The target was a protein from a Thermoprotei archaeon that contains a C-glycoside deglycosidase beta subunit domain. Its site consisted mainly of a helix near the N-terminus and the surrounding loops.

Target sequence: MAFVPKSLLRKLYVKGSLKNVDLTGDGSIDGFRFVLKNVLATGTLVAPFELSVDGEPVDAKDVELEYEGEKIALTSISPENPLKFRVGREVALTIKKLGGLSPGEHRIDIVAKTREYGVINFDIKDSVE

Starting 88-residue minibinder: DEEEIIEVIEFLIFLKERLEAAGGDDKEEVENIRNILAATKATYAEELEEVAEEEGEDLDEFDSYEDIKAFLIIMIILLIKLLKKKKQ

This is the structural model for those sequences.
């Protein structure tokens, strides 16, 4: 099984989409969000994304996906309940984190297990204001 | 960087072989390969301009290729040439 190049996978990231968010609407930043758009090939996600921010693992329980107008708990993804990430579609990842991300550049590492392409991994860098 | 270009070349060769095994009428596979080739072109566009001119290829018209296998082969050739230029 061939390894999908990281240089191509980085094209999935929607530049400028990394932002702190107020998940509860109470005026306090308590998470962050970024967006991936599938500009490569349809992939069927069969396990939760493995995420790290600046080298620190993110607990899958803190992650919610938004795909095709539906909110999906990252932990609900399994071979029996997969996510089919179709070409042309966006998935937004929202991560709970009190205070969000500090201003400046951050690195996010993403690992996904797909049926069609095996395990893929890549990293993105973007800044938060 | 040279390692990333090698990985892309190897992946495109894999896609070519998979396309051949599938018989060429899998519309989803053809569309996926077109998207991957477009992403490859976009990733290396500035670096590929000179190589494409040397090989007689017009990157602006590259996406209009009807034969996806020919498209794959041409991109592989261009990337190999780009890799050779970087090893100087």
């Amino acid at each position: 099984m061939a390894f999908v190049p990281k240089s191509l996978l980085r094209k999935l990231y929607v530049k400028g989409s990394l932002k702190n968010v107020d998940l509860t609407g109470d005026g306090s930043i308590d998470g962050f969000r970024f967006v991936l758009k599938n500009v490569l090939a349809t992939g069927t996600l069969v396990a939760p994304f493995e995420l790290s921010v600046d080298g620190e693992p993110v607990d899958a329980k803190d992650v919610e996906l938004e795909y095709e107008g539906e909110k999906i708990a990252l932990t609900s993804i399994s071979p029996e309940n997969p996510l089919k990430f179709r070409v042309g579609r966006e998935v937004a990842l929202t991560i709970k984190k009190l205070g969000g991300l500090s201003p400046g550049e951050h690195r996010i590492d993403i690992v996904a297990k797909t049926r069609e392409y095996g395990v893929i991994n890549f990293d993105i860098k973007d800044s938060v204001e | 960087d040279e390692e990333e270009i090698i990985e892309v070349i190897e992946f495109l060769i894999f896609l070519k072989e998979r396309l051949e095994a599938a018989g060429g009428d899998d519309k989803e596979e053809v569309e996926n390969i077109r998207n991957i080739l477009a992403a490859t072109k976009a990733t290396y566009a500035e670096e590929l301009e000179e190589v494409a001119e040397e090989e007689g290829e017009d990157l602006d018209e590259f996406d209009s290729y009807e034969d996806i296998k020919a498209f794959l082969i041409i991109m592989i050739i261009l990337l190999i040439k780009l890799l050779k230029k970087k090893k100087q």

The binder's first helix lay against target Pro5 and its neighbours, while its second reached target Leu40, Ala41 and Thr42. All structures were predicted, and all changes in binding were computed from them rather than measured. Below, mutated residues belong to the binder, and the partners they touch belong to the target.

The first design placed lysine at Glu7, which rested on Pro5, and aspartate at Ala42, which grazed Lys11. It was predicted to outperform the start and became the current lead. Lys7 still touched Pro5, while Asp42 formed a salt bridge with Lys11. Binder Glu4 also exchanged its salt bridge to Arg10 for hydrogen bonds with Ser7 and the backbone of Lys6 and Ser7. Either polar gain may have helped.

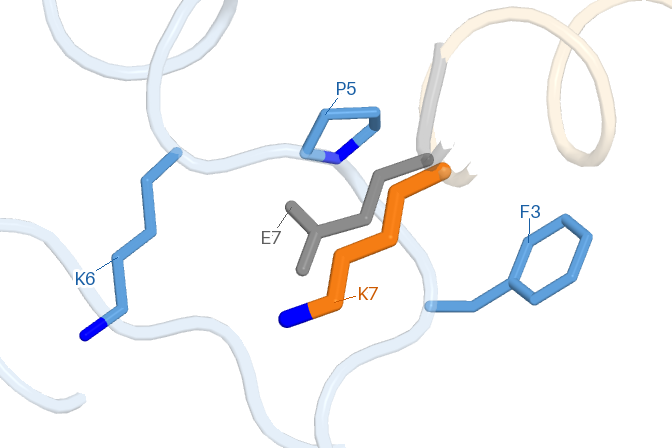
Lysine in place of Glu7 near target Phe3, Pro5 and Lys6, with the old side chain gray, the new orange and target residues blue. Throughout, dashed lines are the polar contacts of just the one model drawn; the text counts only contacts that most of the models share.

The next design had leucine in place of both Phe11 and Phe14, tryptophan in place of Ile36 and glutamate in place of Asp42. Phe11 had covered Phe3, Val4, Pro5 and Leu8; the others had touched Phe3, Leu40 and Lys11, respectively. The modelled complex appeared less stable than the current lead. Trp36 made broad contacts, including a hydrogen bond to Tyr117, and Glu42 kept the salt bridge. However, Leu11 reached only Pro5 and Leu14 disengaged, so lost aromatic packing perhaps outweighed the gains.

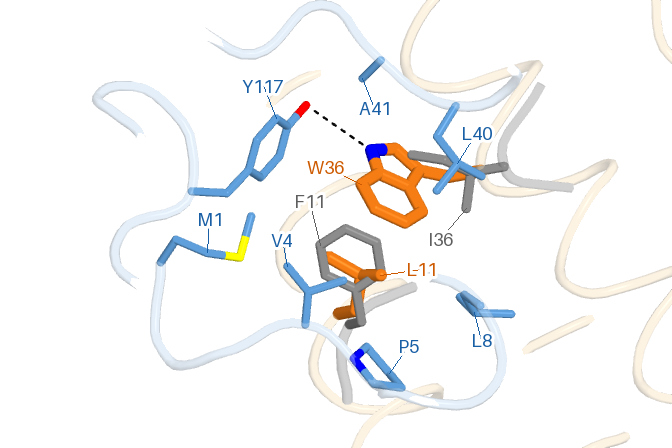
Leucine at 11 and tryptophan at 36, near target Pro5, Leu40 and Tyr117.

Asparagine in place of the hydrogen-bonding Glu4 came with leucine at Val8, glutamate at Phe14 and leucine at Ile36, which had touched Pro5, Phe3 and Leu40, respectively. These mutations weakened predicted binding. Leu36 additionally reached Ala41 and Tyr117, but Asn4 and Leu8 lost contact, suggesting a loosened first helix.

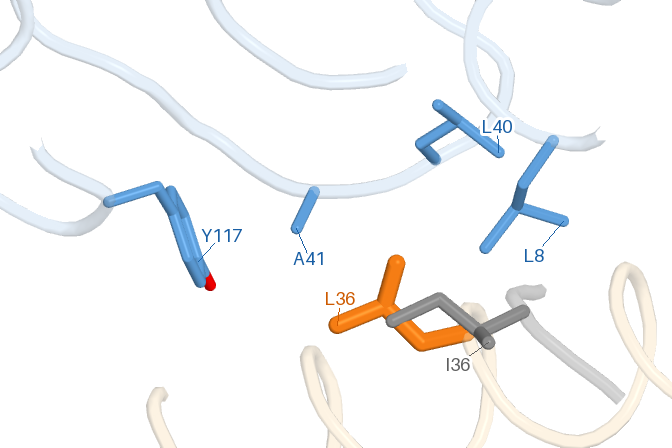
Leucine in place of Ile36, near target Leu40, Ala41 and Tyr117.

Leucine in place of Ile36 was then combined with histidine at Glu4, methionine at Phe14 and aspartate at Glu28, which had brushed Thr42. This set was predicted to fall far short of the current lead. Leu36 again extended its contacts, but His4 only grazed Ser7, and the missing glutamate hydrogen bonds probably contributed.

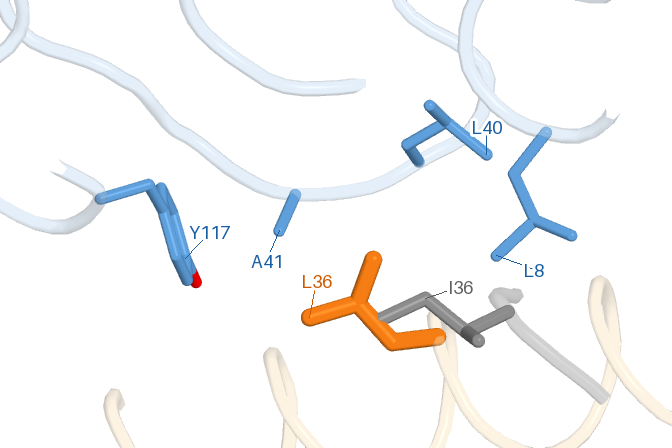
Leucine in place of Ile36, beside target Leu8, Leu40, Ala41 and Tyr117.

Another design had valine in place of Thr43, which lightly touched Ser7, Leu8 and Lys11, and aspartate in place of the noncontacting Glu46. Its modelled complex appeared about as stable as the current lead, which was retained. Val43 settled against Ser7 and Lys11, polar partners that may offer little to a hydrophobic side chain.

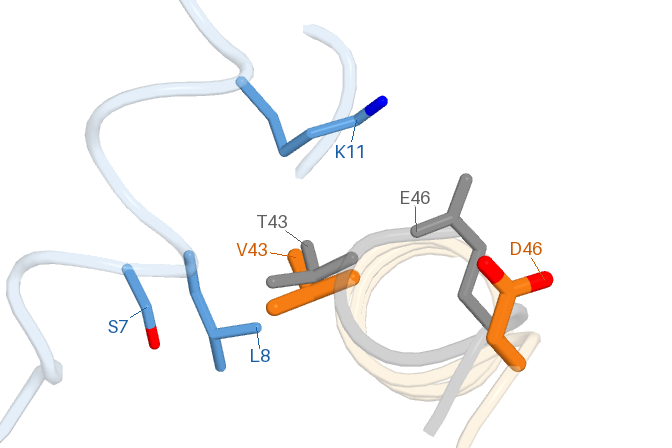
Valine at 43 and aspartate at 46, with target Ser7, Leu8 and Lys11.

Alanine in place of Asn35 and threonine in place of Ala39 accompanied isoleucine at Glu2 and valine at Met75, both outside the interface. Asn35 had touched Leu40 and bonded to its backbone; Ala39 had skimmed Leu8, Lys11 and Leu40. The mutations strengthened predicted binding, and all were carried forward. Thr39 nestled against Lys11, Val39 and Leu40 and hydrogen-bonded to the Val39 backbone. With both a methyl and a hydroxyl group, it plausibly repaid the bond lost at position 35. Binder Arg18 also gained a hydrogen bond to Tyr117.

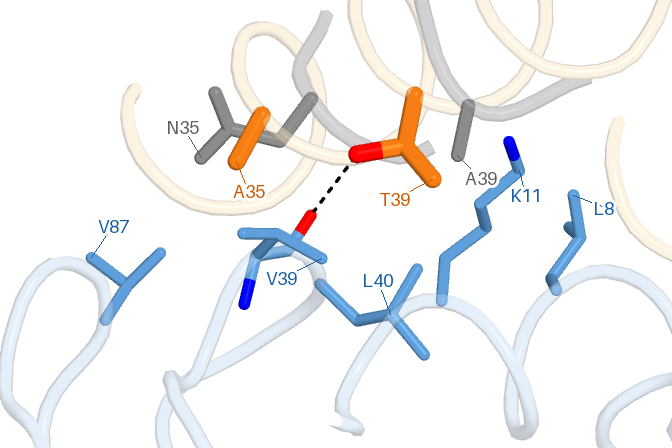
Threonine at 39 and alanine at 35, near target Lys11, Val39 and Leu40.

Next came threonine in place of Val8 and isoleucine in place of Phe11, whose partners included Pro5 and Leu8, with tyrosine at Arg18, the partner of Tyr117, and isoleucine at the noncontacting Glu31. The set was predicted to underperform the current lead by far. No reliable pose emerged, so disrupted hydrophobic packing remained a conjecture.

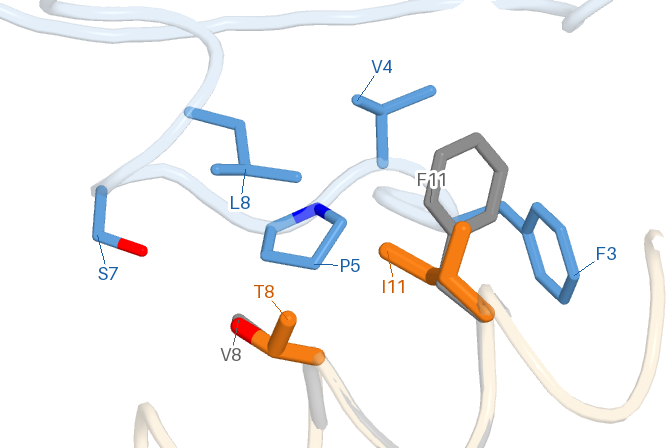
Isoleucine at 11 and threonine at 8, laid onto the earlier pose near target Pro5 and Leu8.

Arginine in place of Lys7, which touched Pro5, was joined by mutations at noncontacting positions: leucine at Ile5, alanine at Glu66 and arginine at Lys85. Carrying these, the modelled complex appeared more stable, and the design became the current lead. Arg7 stayed on Pro5, binder Arg18 added packing against Tyr117, and binder Tyr44 lost its hydrogen bond to Ser7. These shifts did not clearly explain the gain.

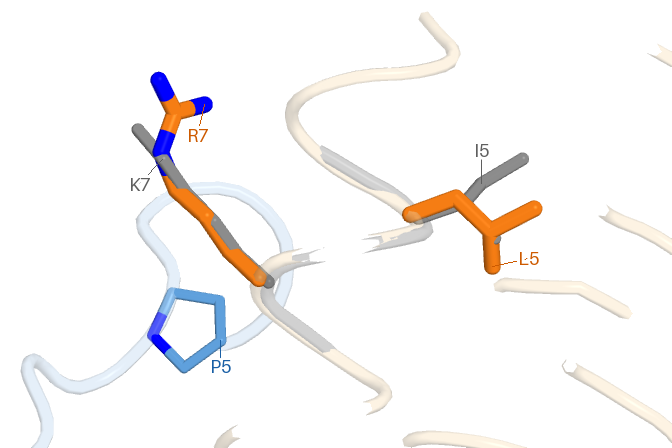
Arginine at 7 and leucine at 5, with target Pro5.

Alanine in place of Glu10 and methionine in place of Phe14, neither then in steady contact, left predicted binding essentially unchanged and were not kept. Both new residues reached Phe3, but binder Arg18 released Tyr117, possibly cancelling the benefit.

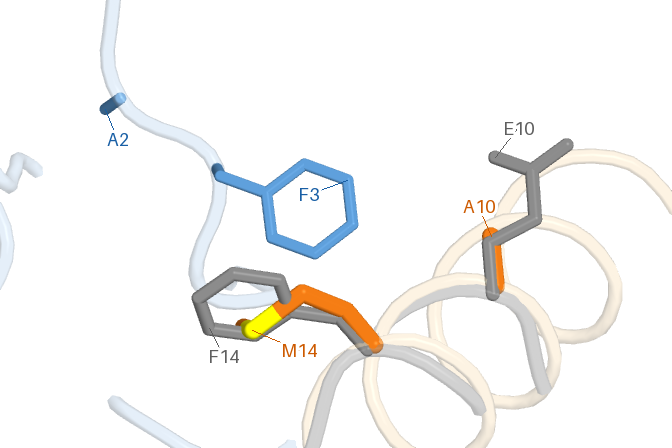
Methionine at 14 and alanine at 10, near target Ala2 and Phe3.

Glutamate in place of Ile6 and alanine in place of Glu17 also altered positions without steady partners. The pair was predicted roughly to match the current lead, which stayed. Neither new residue engaged the target, which probably explained the result.

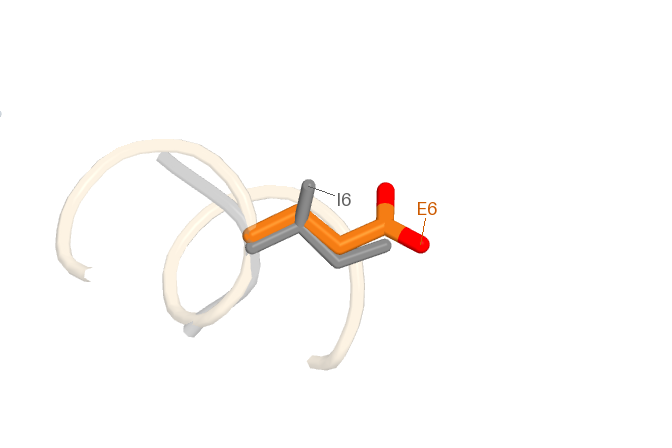
Glutamate in place of Ile6, with no target residue close enough to draw.

The following design had glutamine in place of Glu4, histidine at Phe11, leucine at Phe14 and arginine at Asn32. Glu4 had held Lys6 and Ser7, Phe11 had covered Val4, Pro5 and Leu8, and Asn32 had touched Ala41 and bonded to the Thr42 backbone. The modelled complex appeared far less stable than the current lead. Its pose was uncertain, although both polar and hydrophobic anchors may have suffered.

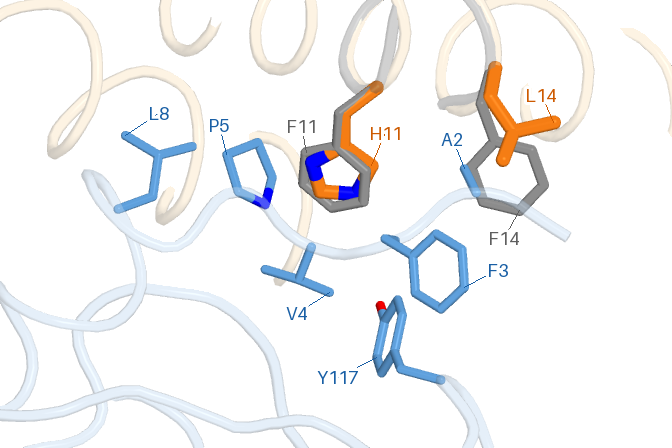
Histidine at 11 and leucine at 14, laid onto the earlier pose near target Phe3, Val4, Pro5 and Leu8.

Isoleucine in place of both Glu4, the partner of Lys6 and Ser7, and the disengaged Phe14 greatly weakened predicted binding. Ile4 merely brushed Ser7, and binder Arg7 and Arg18 lost their contacts. Because position 14 had tolerated methionine, position 4 was the likelier cause: a carboxylate can accept hydrogen bonds from exposed backbone amides at the start of a helix, whereas a hydrocarbon cannot.

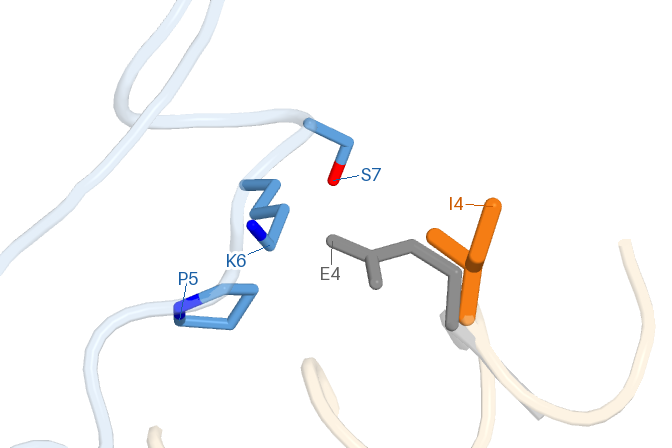
Isoleucine in place of Glu4, near target Pro5, Lys6 and Ser7.

Threonine in place of Glu28, which touched Thr42 and formed a salt bridge with Lys84, was paired with tryptophan in place of Asn32, the partner of Ala41 and Thr42. In the prediction, this set trailed the current lead by a wide margin. The binder could not be placed reliably; lost charge pairing and excess bulk beside the target loop were both plausible causes.

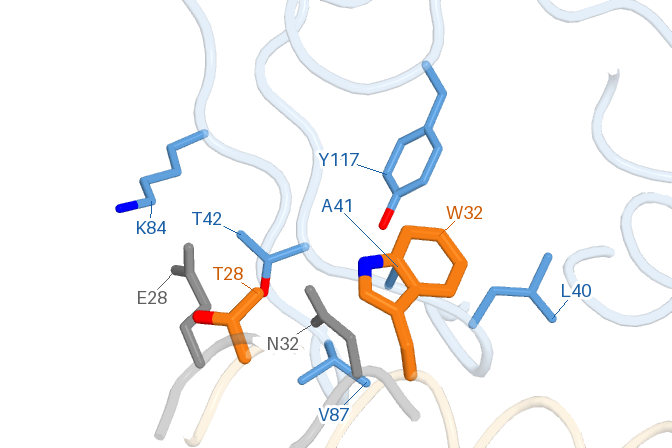
Tryptophan at 32 and threonine at 28, laid onto the earlier pose near target Ala41, Thr42 and Lys84.

Tyrosine in place of both Glu4 and Ala35 came with methionine at Phe11 and glycine at Thr43. Glu4 and Phe11 had gripped the target's N-terminal region, Ala35 had touched Leu40, and Thr43 had met Leu8 and Lys11. Carrying these, the modelled complex appeared far less stable than the current lead. Its geometry was unresolved, but glycine may have destabilised the second helix while the first lost its anchors.

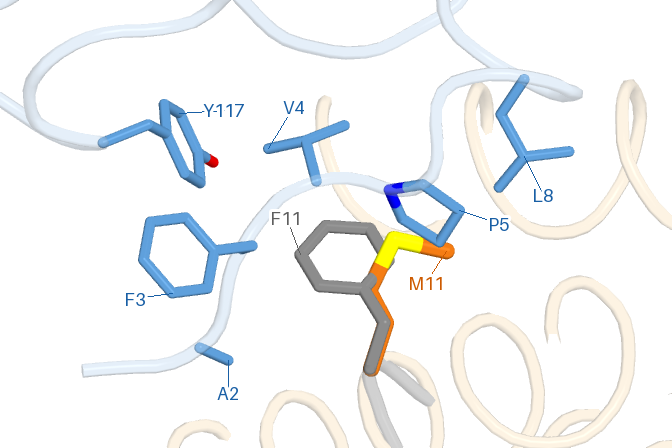
Methionine in place of Phe11, laid onto the earlier pose near target Val4, Pro5 and Leu8.

Valine in place of Phe11, which covered Val4, Pro5 and Leu8, and histidine in place of Ile36, which leaned on Leu40, sharply weakened predicted binding. No dependable pose resulted. Valine was perhaps too short for its patch, and histidine too polar for a leucine partner.

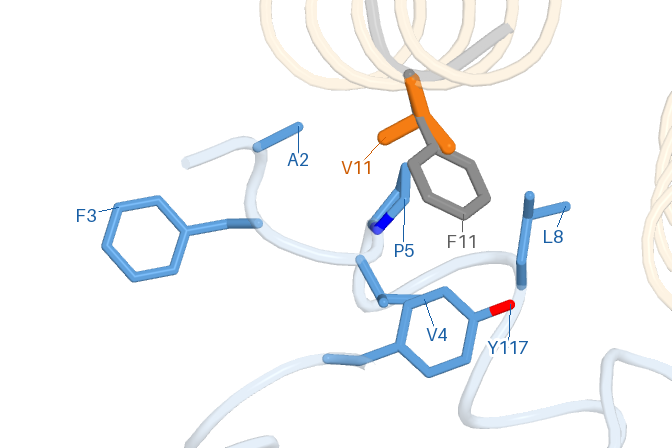
Valine in place of Phe11, laid onto the earlier pose near target Val4, Pro5 and Leu8.

Methionine in place of Glu4 and phenylalanine in place of Asn32, both bonded to the target backbone, accompanied lysine at Arg7 and isoleucine at Val8, both on Pro5. The set was predicted to underperform the current lead severely. Its contacts could not be assigned, though neither Met4 nor Phe32 would be expected to reproduce the original hydrogen bonds.

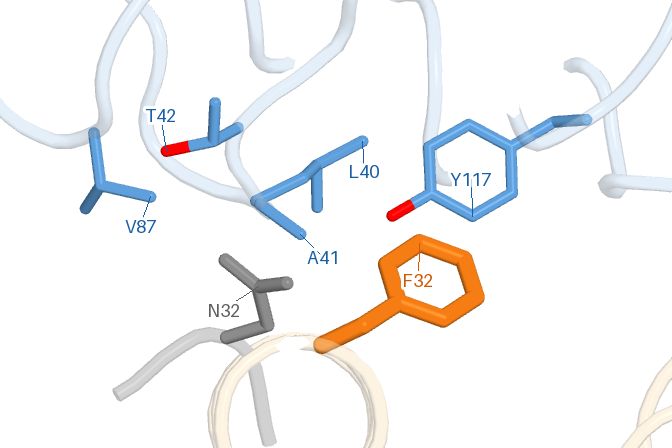
Phenylalanine in place of Asn32, near target Leu40, Ala41 and Thr42.

The best design therefore carried Ile2, Leu5, Arg7, Ala35, Thr39, Asp42, Ala66, Val75 and Arg85. It had a confidently modelled interface and was predicted to bind far better than the start.

Final sequence: DIEELIRVIEFLIFLKERLEAAGGDDKEEVENIRAILATTKDTYAEELEEVAEEEGEDLDEFDSYADIKAFLIIVIILLIKLLKRKKQ

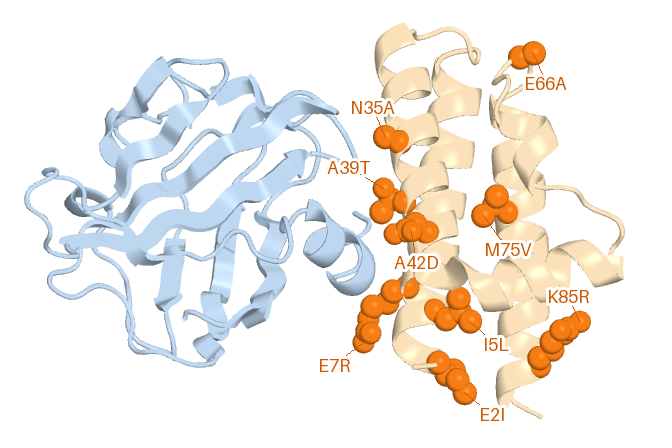
The final complex, with the target pale blue, the binder pale orange and side chains differing from the start as orange spheres.

On the binder's first helix, the predictions favored glutamate at 4 to hydrogen-bond with target Lys6 and Ser7, and phenylalanine at 11 to cover target Val4, Pro5 and Leu8. Binder Arg7 and Val8 added packing on Pro5, while binder Arg18 held Tyr117. On the second helix, they favored compact polar residues, Asn32 and Thr39, against the target's loop backbone, aliphatic residues at 35 and 36 against Leu40, and acidic residues at 28 and 42 opposite Lys84 and Lys11. Every design that replaced binder Glu4, Phe11, Asn32 or Ile36 fared worse, although none of these was changed alone. The predictions thus argued against trading backbone hydrogen bonds or the aromatic ring at 11 for additional contacts elsewhere.